The target was a bacterial DUF4265 domain-containing protein, or possibly one domain of it: MSDLSLPRTPVPARLLLTQGVSRPGQIYVMERVPHHDGPETVLELLNRPEGFFAFRPADNNDILLVSKVQTVSLSVDRQAPIADPARLSAARMLGLEVVLAGGATLGGWASVELPEQHARLLDYLNASDETFFAVWSHASTHYVNRAYVLFARPLS

The starting design was an 88-residue minibinder: SKEEERKQHIDLMRKFIKLMDSYREIKNKDDYDAYKKLYDEVDGFLKEVNEVLKSVDDEDYKDNFEQMKKDAQKVRDKLKEKMEKLLQ

Predicted starting complex, target first:
Amino acid sequence: MSDLSLPRTPVPARLLLTQGVSRPGQIYVMERVPHHDGPETVLELLNRPEGFFAFRPADNNDILLVSKVQTVSLSVDRQAPIADPARLSAARMLGLEVVLAGGATLGGWASVELPEQHARLLDYLNASDETFFAVWSHASTHYVNRAYVLFARPLS
Amino acid sequence: SKEEERKQHIDLMRKFIKLMDSYREIKNKDDYDAYKKLYDEVDGFLKEVNEVLKSVDDEDYKDNFEQMKKDAQKVRDKLKEKMEKLLQ
């Protein structure tokens, strides 16, 4: 751990690791980042090159240093700053059901701002080599590690 | 059952996505009849979600349906606002 860390904001989350380990708790994002207004997003935290992130389980005061390579998904409740319908419609909603290693399934959508002819789920999934991508649902955002996706079913 | 609730979730997700595609197509067209048609479709969707909520047991699916209802209500409210503005 580092005593020189910038101020961080706790974010409630549910962590799903390999071997079926699922824990509710908190992760920590930077309060500020140089590239945009506001705090570091969860997706930014997960896709930084560092191989570990800090997690405080809900049931105790320990801080765990969690391996990103062993993280299947991280789920965050959508906070009340509710999607304005204009924001929900600002990007294409590519519906999908994701099946993860271990058998967990997630239903939701990918949000992309691509021309309609390029807004296909296959193209979205192949467009990035980042470790994590977001699957939005109404109650949660699921940050899914590409390495643990068995397959995705388009909902069209 | 949990399998039945998964299928209900997927079905309602597909419908919600279609409603949002429709909203995206019409939101800036200032077309009262288009807004009214979509308003009625969203209203029907909300009735469907409310029926599912009466019987869903799984807490995660329940949370999703509750928030889906809130999201759809916001779309309906926005459509009503647009229709009222056109009548001024």

The site combined a face of the target's strands, including M93, E97, G107 to W109 and R153, with loops bearing R78, P85, L88, S89, H138 and A139. The binder's first helix ran across the strands, while its third met the loops. All the structures and outcomes described here came from computation, and none was measured experimentally.

The first mutant combined I17V, R24E and V75T and was a far poorer predicted binder than the starting design. It could not be placed reliably on the target. Originally, binder I17 had rested on target M93, V75 on P85, and R24 had hydrogen-bonded to the backbone of S89 and A91. Shortening a hydrophobic side chain, making another polar and reversing a charge could each have contributed.

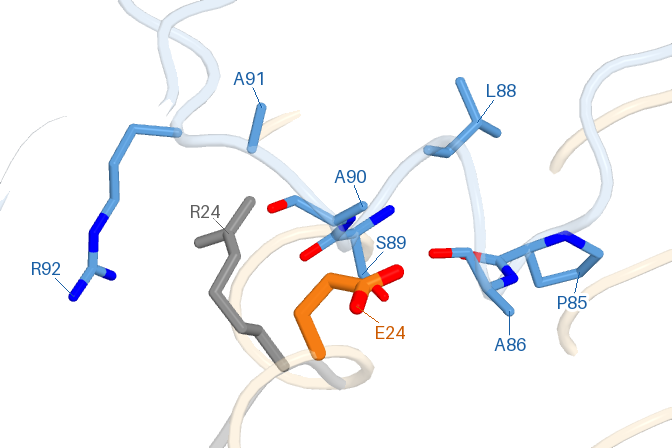
R24E near target S89, A91 and R92, overlaid on the starting pose, with the old side chain gray, the new one orange and target residues blue. These views use one predicted model apiece and draw its polar contacts as dashes; some don't hold up in repeat predictions, and the text doesn't count them.

I17L, M68F and K78I also gave a much poorer predicted binder, again without a dependable pose. The binder's I17 had lain against target M93 and M68 against H138, while K78 only grazed P85. The first two mutations preserved hydrophobicity but altered shape, suggesting that a nonpolar side chain alone might not suffice.

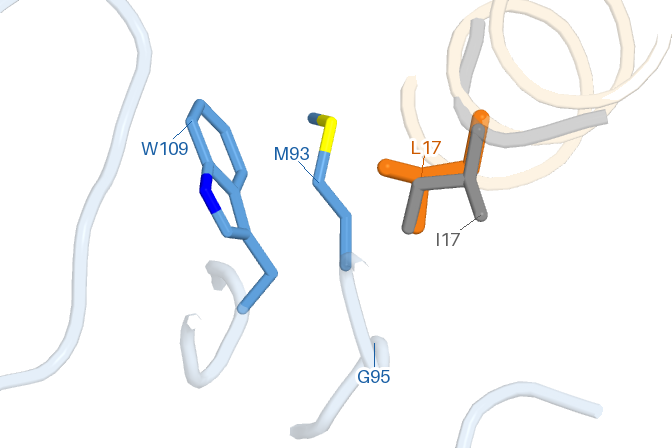
I17L beside target M93, G95 and W109.

With I10L, F16W and D21N, the design became a better predicted binder. Binder L10 kept the contacts with target E97 and L155. W16 gave up phenylalanine's contact with M93 but stayed against H138 and added a hydrogen bond to it, which the indole NH makes possible. N21 bonded to the backbone of M93, where aspartate had made no lasting contact, and the binder's I17 now reached W109. The new hydrogen bonds plausibly helped, although no mutation was tested alone. This mutant became the current lead.

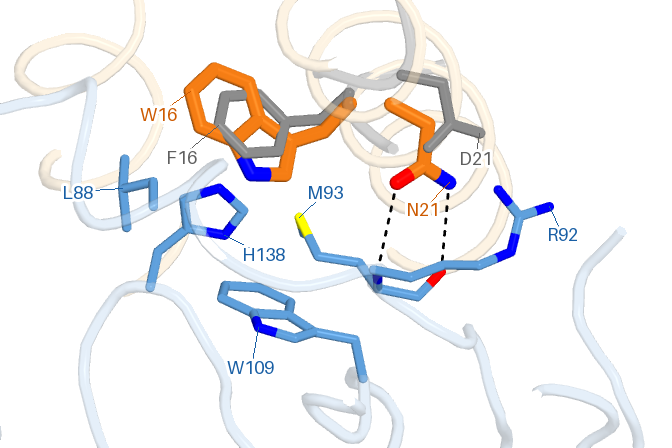
F16W and D21N with target R92, M93, W109 and H138.

Adding N21Y, M68Q and D71E to that lead produced a poorer predicted binder. Binder Y21 still bonded to the target's M93 backbone, E71 preserved the salt bridge with R78, and both Q68 and E71 gained hydrogen bonds to H138. However, the binder lost the bonds from W16 to H138 and N64 to S137, along with I17's contact with W109. The new polar partners may have displaced existing interactions.

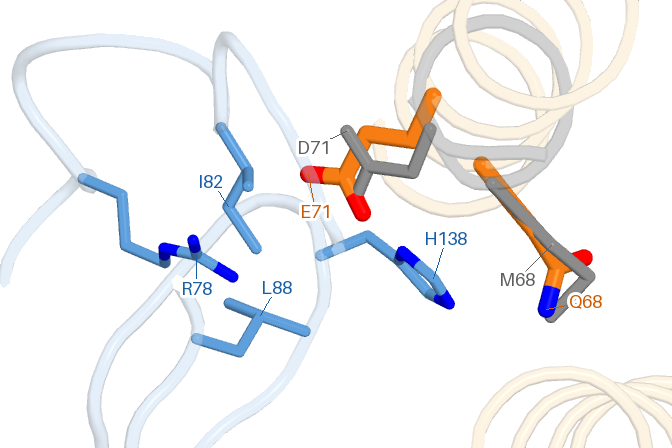
D71E and M68Q near target R78, I82 and H138.

The mutant carrying M20T, M68L and K74Q was a far poorer predicted binder. Binder T20 still met target M93, L68 still met H138, and Q74 remained peripheral. The losses lay elsewhere: the binder's I17 left W109, N21 lost its backbone bond, and Q67 left A139. Replacing flexible methionines with branched side chains may have shifted how the helices sat.

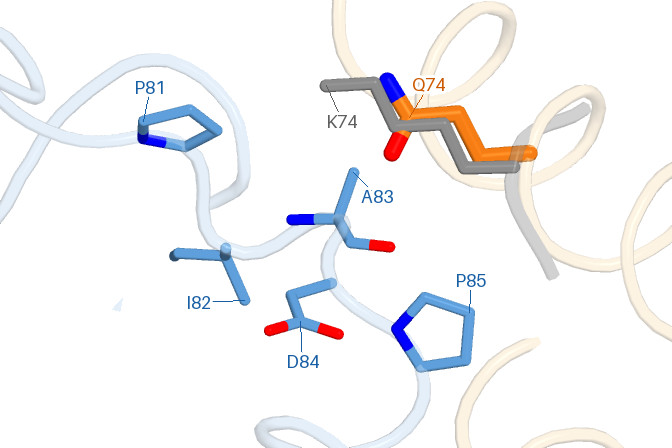
K74Q beside the target loop from P81 to P85.

R24H, Q67K and D71N together made a poorer predicted binder. Binder H24 bonded to the target's S89 backbone, where arginine had been making only light contact, and K67 added a bond to the backbone of R78. N71 traded the R78 salt bridge for a bond to the I82 backbone. Placing lysine near R78 while removing a nearby acid may have been electrostatically unfavorable.

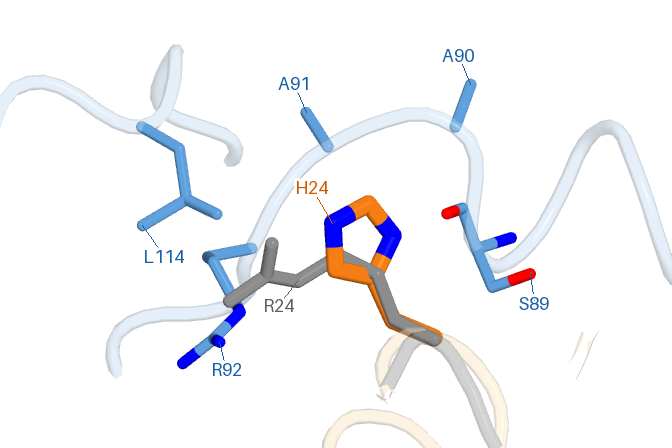
R24H beside target S89, A90, A91 and R92.

Next came R6Y, I17N and K74R, which yielded a much poorer predicted binder with no trustworthy placement. Tyrosine could not reproduce the salt bridge from binder R6 to target E97, and asparagine put a polar amide where I17 had covered M93 and W109. Either seemed a likelier cause than exchanging one basic residue for another at the marginal position 74.

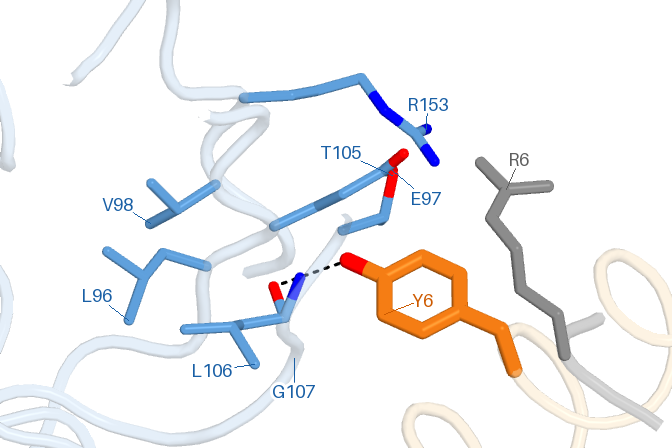
R6Y near target E97, T105 and R153.

R14K, Y23F and D71S left predicted binding about level with the current lead, which was retained. Binder K14 settled more firmly against target L155, and F23 reached P85, whereas tyrosine had lacked a stable partner. S71 lost the R78 salt bridge but bonded to the I82 backbone. The bridge was therefore dispensable in this setting, perhaps because the new contacts compensated.

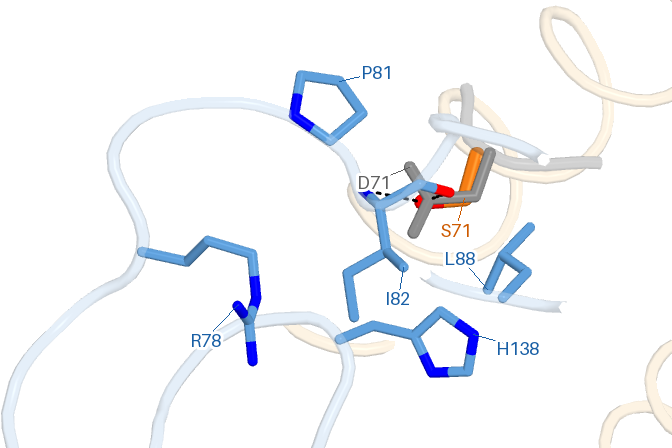
D71S near target R78, I82 and H138.

A far poorer predicted binder resulted from W16Q, K74Y and V75M. Binder Q16 still touched and hydrogen-bonded to target H138, Y74 gained contact with D84 and P85, and M75 found no steady partner. Meanwhile, the binder's M13 lost W109 and D71 lost its contact with H138. If position 16 was responsible, tryptophan's broad ring mattered beyond its hydrogen bond.

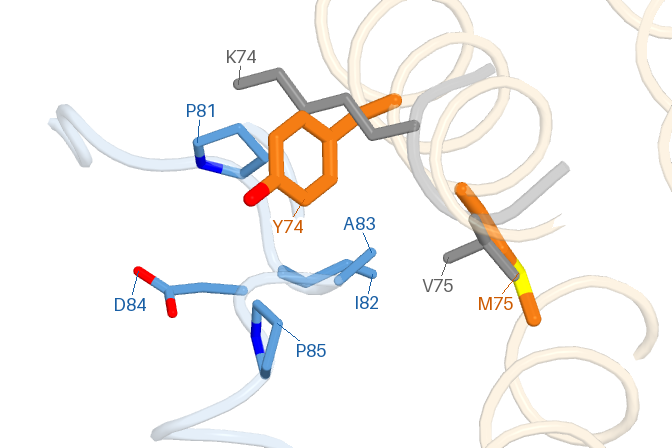
K74Y and V75M beside target A83, D84 and P85.

The combination of R14H, I17L and M68L was likewise a far poorer predicted binder. Binder H14 bonded to the backbone of target L155, both leucines kept their predecessors' partners, and N21 lost its bond to M93. These modest differences did not explain so large a decline. I17L and M68L had each appeared in an earlier steep drop, however, which cast suspicion on leucine's shape at these positions.

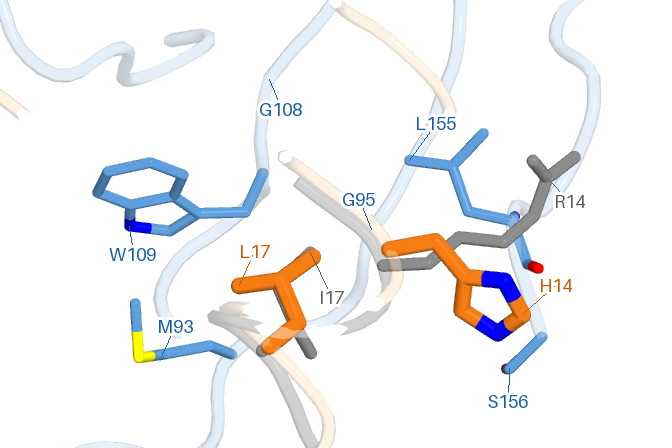
I17L and R14H near target M93, W109 and L155.

With D63K, N64Q and D71Q, the mutant was neither a better nor a poorer predicted binder, and the lead stood. Binder K63 stayed at the fringe. The longer Q64 kept its bond to target S137 and added bonds to S140 and the H138 and A139 backbone. Q71 exchanged the R78 salt bridge for a bond to the H138 backbone. Extra hydrogen bonds brought no net gain, possibly because exposed polar groups bond equally well to water.

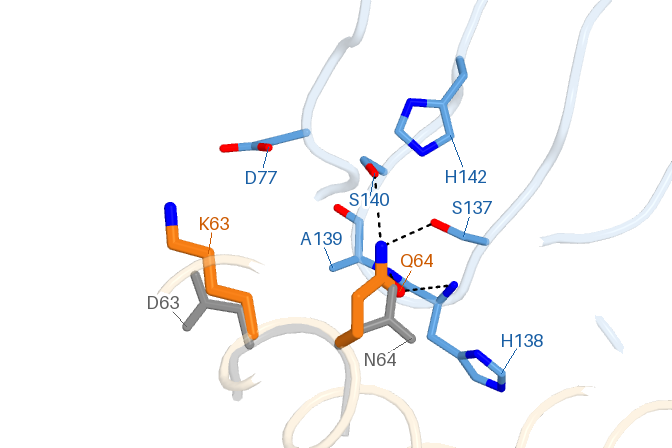
N64Q and D63K beside the target loop from S137 to S140.

R6Q, M68L and D71S gave a much poorer predicted binder. Binder Q6 merely brushed target E97 and T105, and S71 made only faint contacts, so the salt bridges to E97 and R78 were both gone. L68 remained against H138. Since D71S had been tolerated in other company, R6Q and the recurring M68L were the stronger suspects.

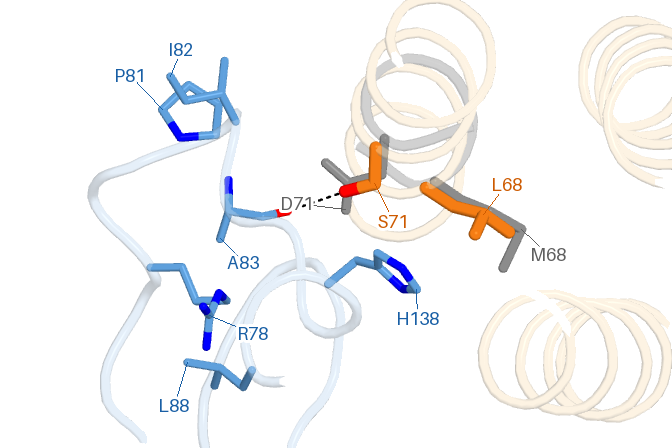
D71S and M68L near target R78, A83 and H138.

The mutant with M13L, Y23L and E25D was a better predicted binder. Binder L13 gave up methionine's contact with target H138 but added G107 to G108, W109 and L155. Glycines leave a strand's backbone exposed, and a compact hydrophobic side chain can lie close against it. L23 engaged P85 and L88, which tyrosine had not held, while D25 only skimmed R92. Improved nonpolar fit was a reasonable explanation, though the credit could not be divided. All three mutations passed into the new current lead.

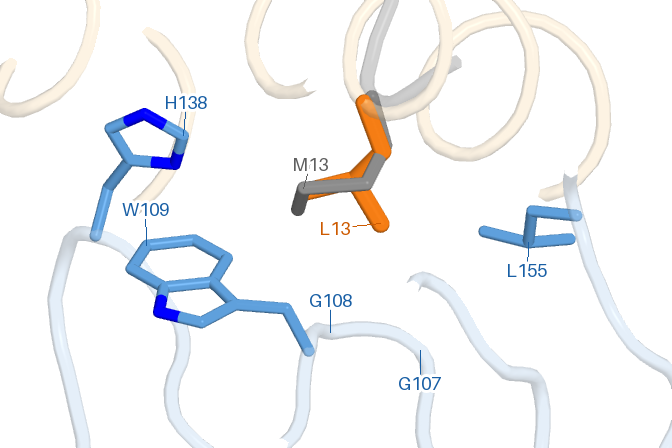
M13L against target G107, G108, W109 and L155.

Against this lead, D71M, K74A and V75A made a comparable predicted binder and were not kept. Binder M71 replaced the salt bridge to target R78 with nonpolar contacts to I82 and L88, while staying against H138. A74 remained marginal, and A75 sat against P85. Hydrophobic contact apparently could stand in for the charge pair, and small side chains were tolerated along this edge.

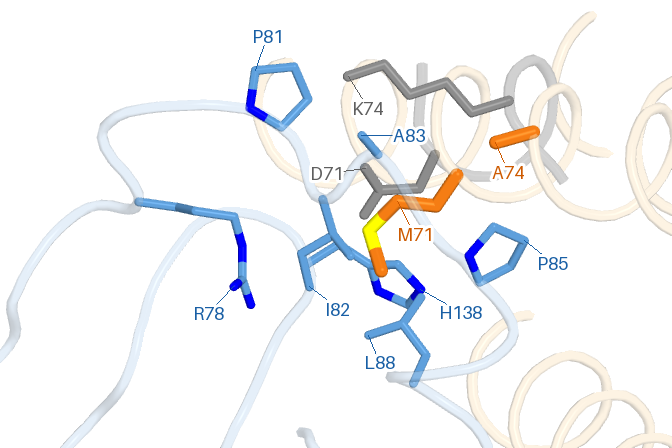
D71M and K74A near target R78, I82, P85 and L88.

N21E, D25E and M68T also made little difference to predicted binding. Binder E21 formed a salt bridge with target R92 in place of the M93 backbone bond, and E25 lost touch with the target. T68 still met H138, though the binder's W16 lost its bond to that residue and I17 lost W109. The new bridge may have offset these losses. Threonine's acceptance at position 68 showed that neither methionine nor an unbranched side chain was essential there.

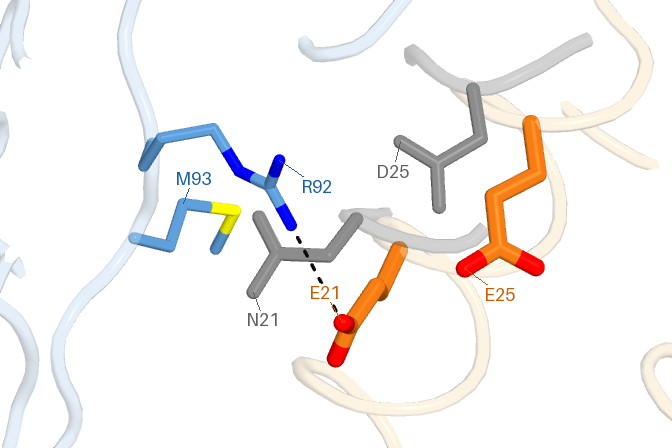
N21E and D25E beside target R92 and M93.

An equally good predicted binder, within a small margin, came from R24T, K27F and D63L. Binder T24 touched target S89 and bonded to the A91 backbone, where arginine had rested on A90 and A91. F27 exchanged lysine's bond to the L88 backbone for contacts with P85, A86 and S89, and L63 hardly reached A139. This loop seemed to accept either polar or nonpolar partners, and the lead was unchanged.

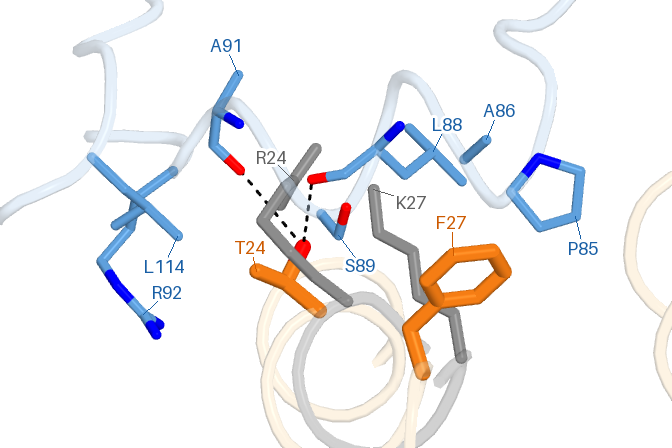
R24T and K27F along target P85, A86, S89 and A91.

Predicted binding again stayed about the same with R24H, Q67E and K78R. Binder H24 lay against target A91 and R92, and E67 added a salt bridge to target R78. The binder's own R78 lost lysine's contacts with D84 and P85, and L23 lost P85, so gains and losses may have cancelled. The tolerance of R24H here pointed toward Q67K or D71N as the source of the earlier decline.

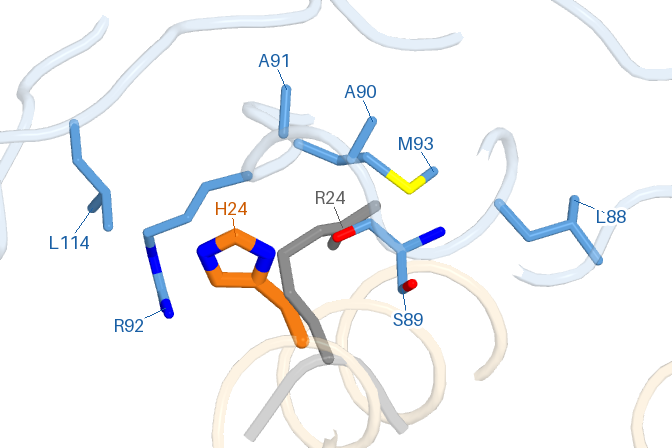
R24H beside target A90, A91 and R92.

L13E, R14Q and L23F produced a poorer predicted binder. Binder E13 kept target W109 and bonded to H138, but abandoned G107, G108 and L155, while W16 lost its own bond to H138. Q14 lost the bond to the L155 backbone, and F23 kept P85 but not L88. A carboxylate on a largely nonpolar patch was a likely liability, though the other mutations also removed contacts.

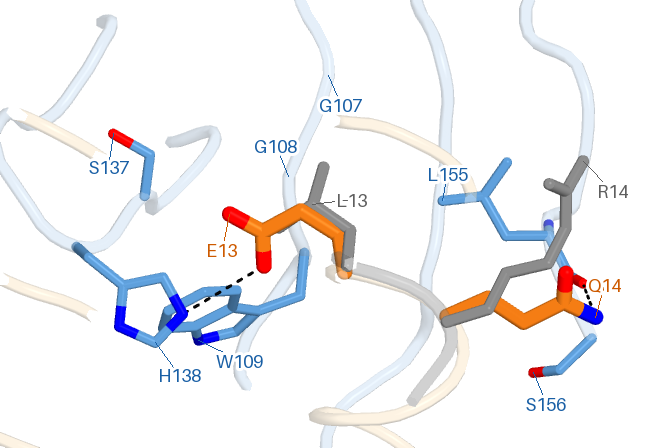
L13E and R14Q near target W109, H138 and L155.

The best design was thus the lead carrying I10L, M13L, F16W, D21N, Y23L and E25D. It was a far better predicted binder than the starting design, with a confidently modelled interface: SKEEERKQHLDLLRKWIKLMNSLRDIKNKDDYDAYKKLYDEVDGFLKEVNEVLKSVDDEDYKDNFEQMKKDAQKVRDKLKEKMEKLLQ

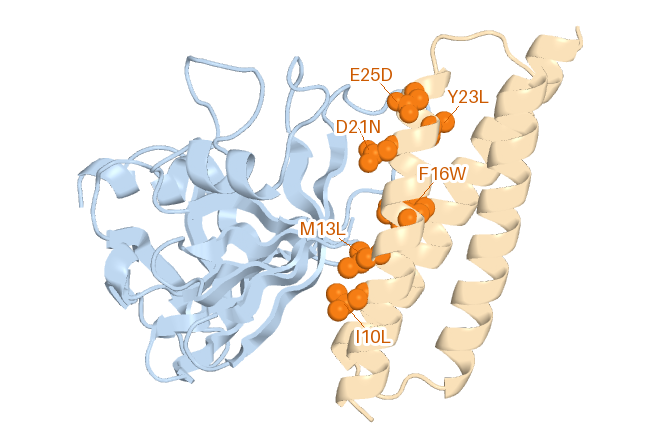
The final complex, with the target pale blue, the binder pale orange and the side chains that differ from the start shown as orange spheres.

The predictions favored a closely fitted hydrophobic face on the binder's first helix: L10 against target E97 and L155, L13 over the glycines and W109, I17 and M20 on M93, and L23 on P85 and L88. Around it they favored W16 stacked against and bonded to H138, R6 paired with E97, and a residue at 21 that engaged the M93 backbone or R92. On the third helix, they favored an amide at 64 for the S137 loop and methionine or threonine at 68 against H138. Binder positions 24, 27, 63 and 71 accepted varied chemistry, and extra polar contacts there offered no clear gain.

The changes to avoid were replacing I17 or R6, putting glutamate at 13 or glutamine at 16, and using leucine or phenylalanine at 68. Every mutant containing one was a poorer predicted binder, although each carried other mutations too, so these preferences remain inferences.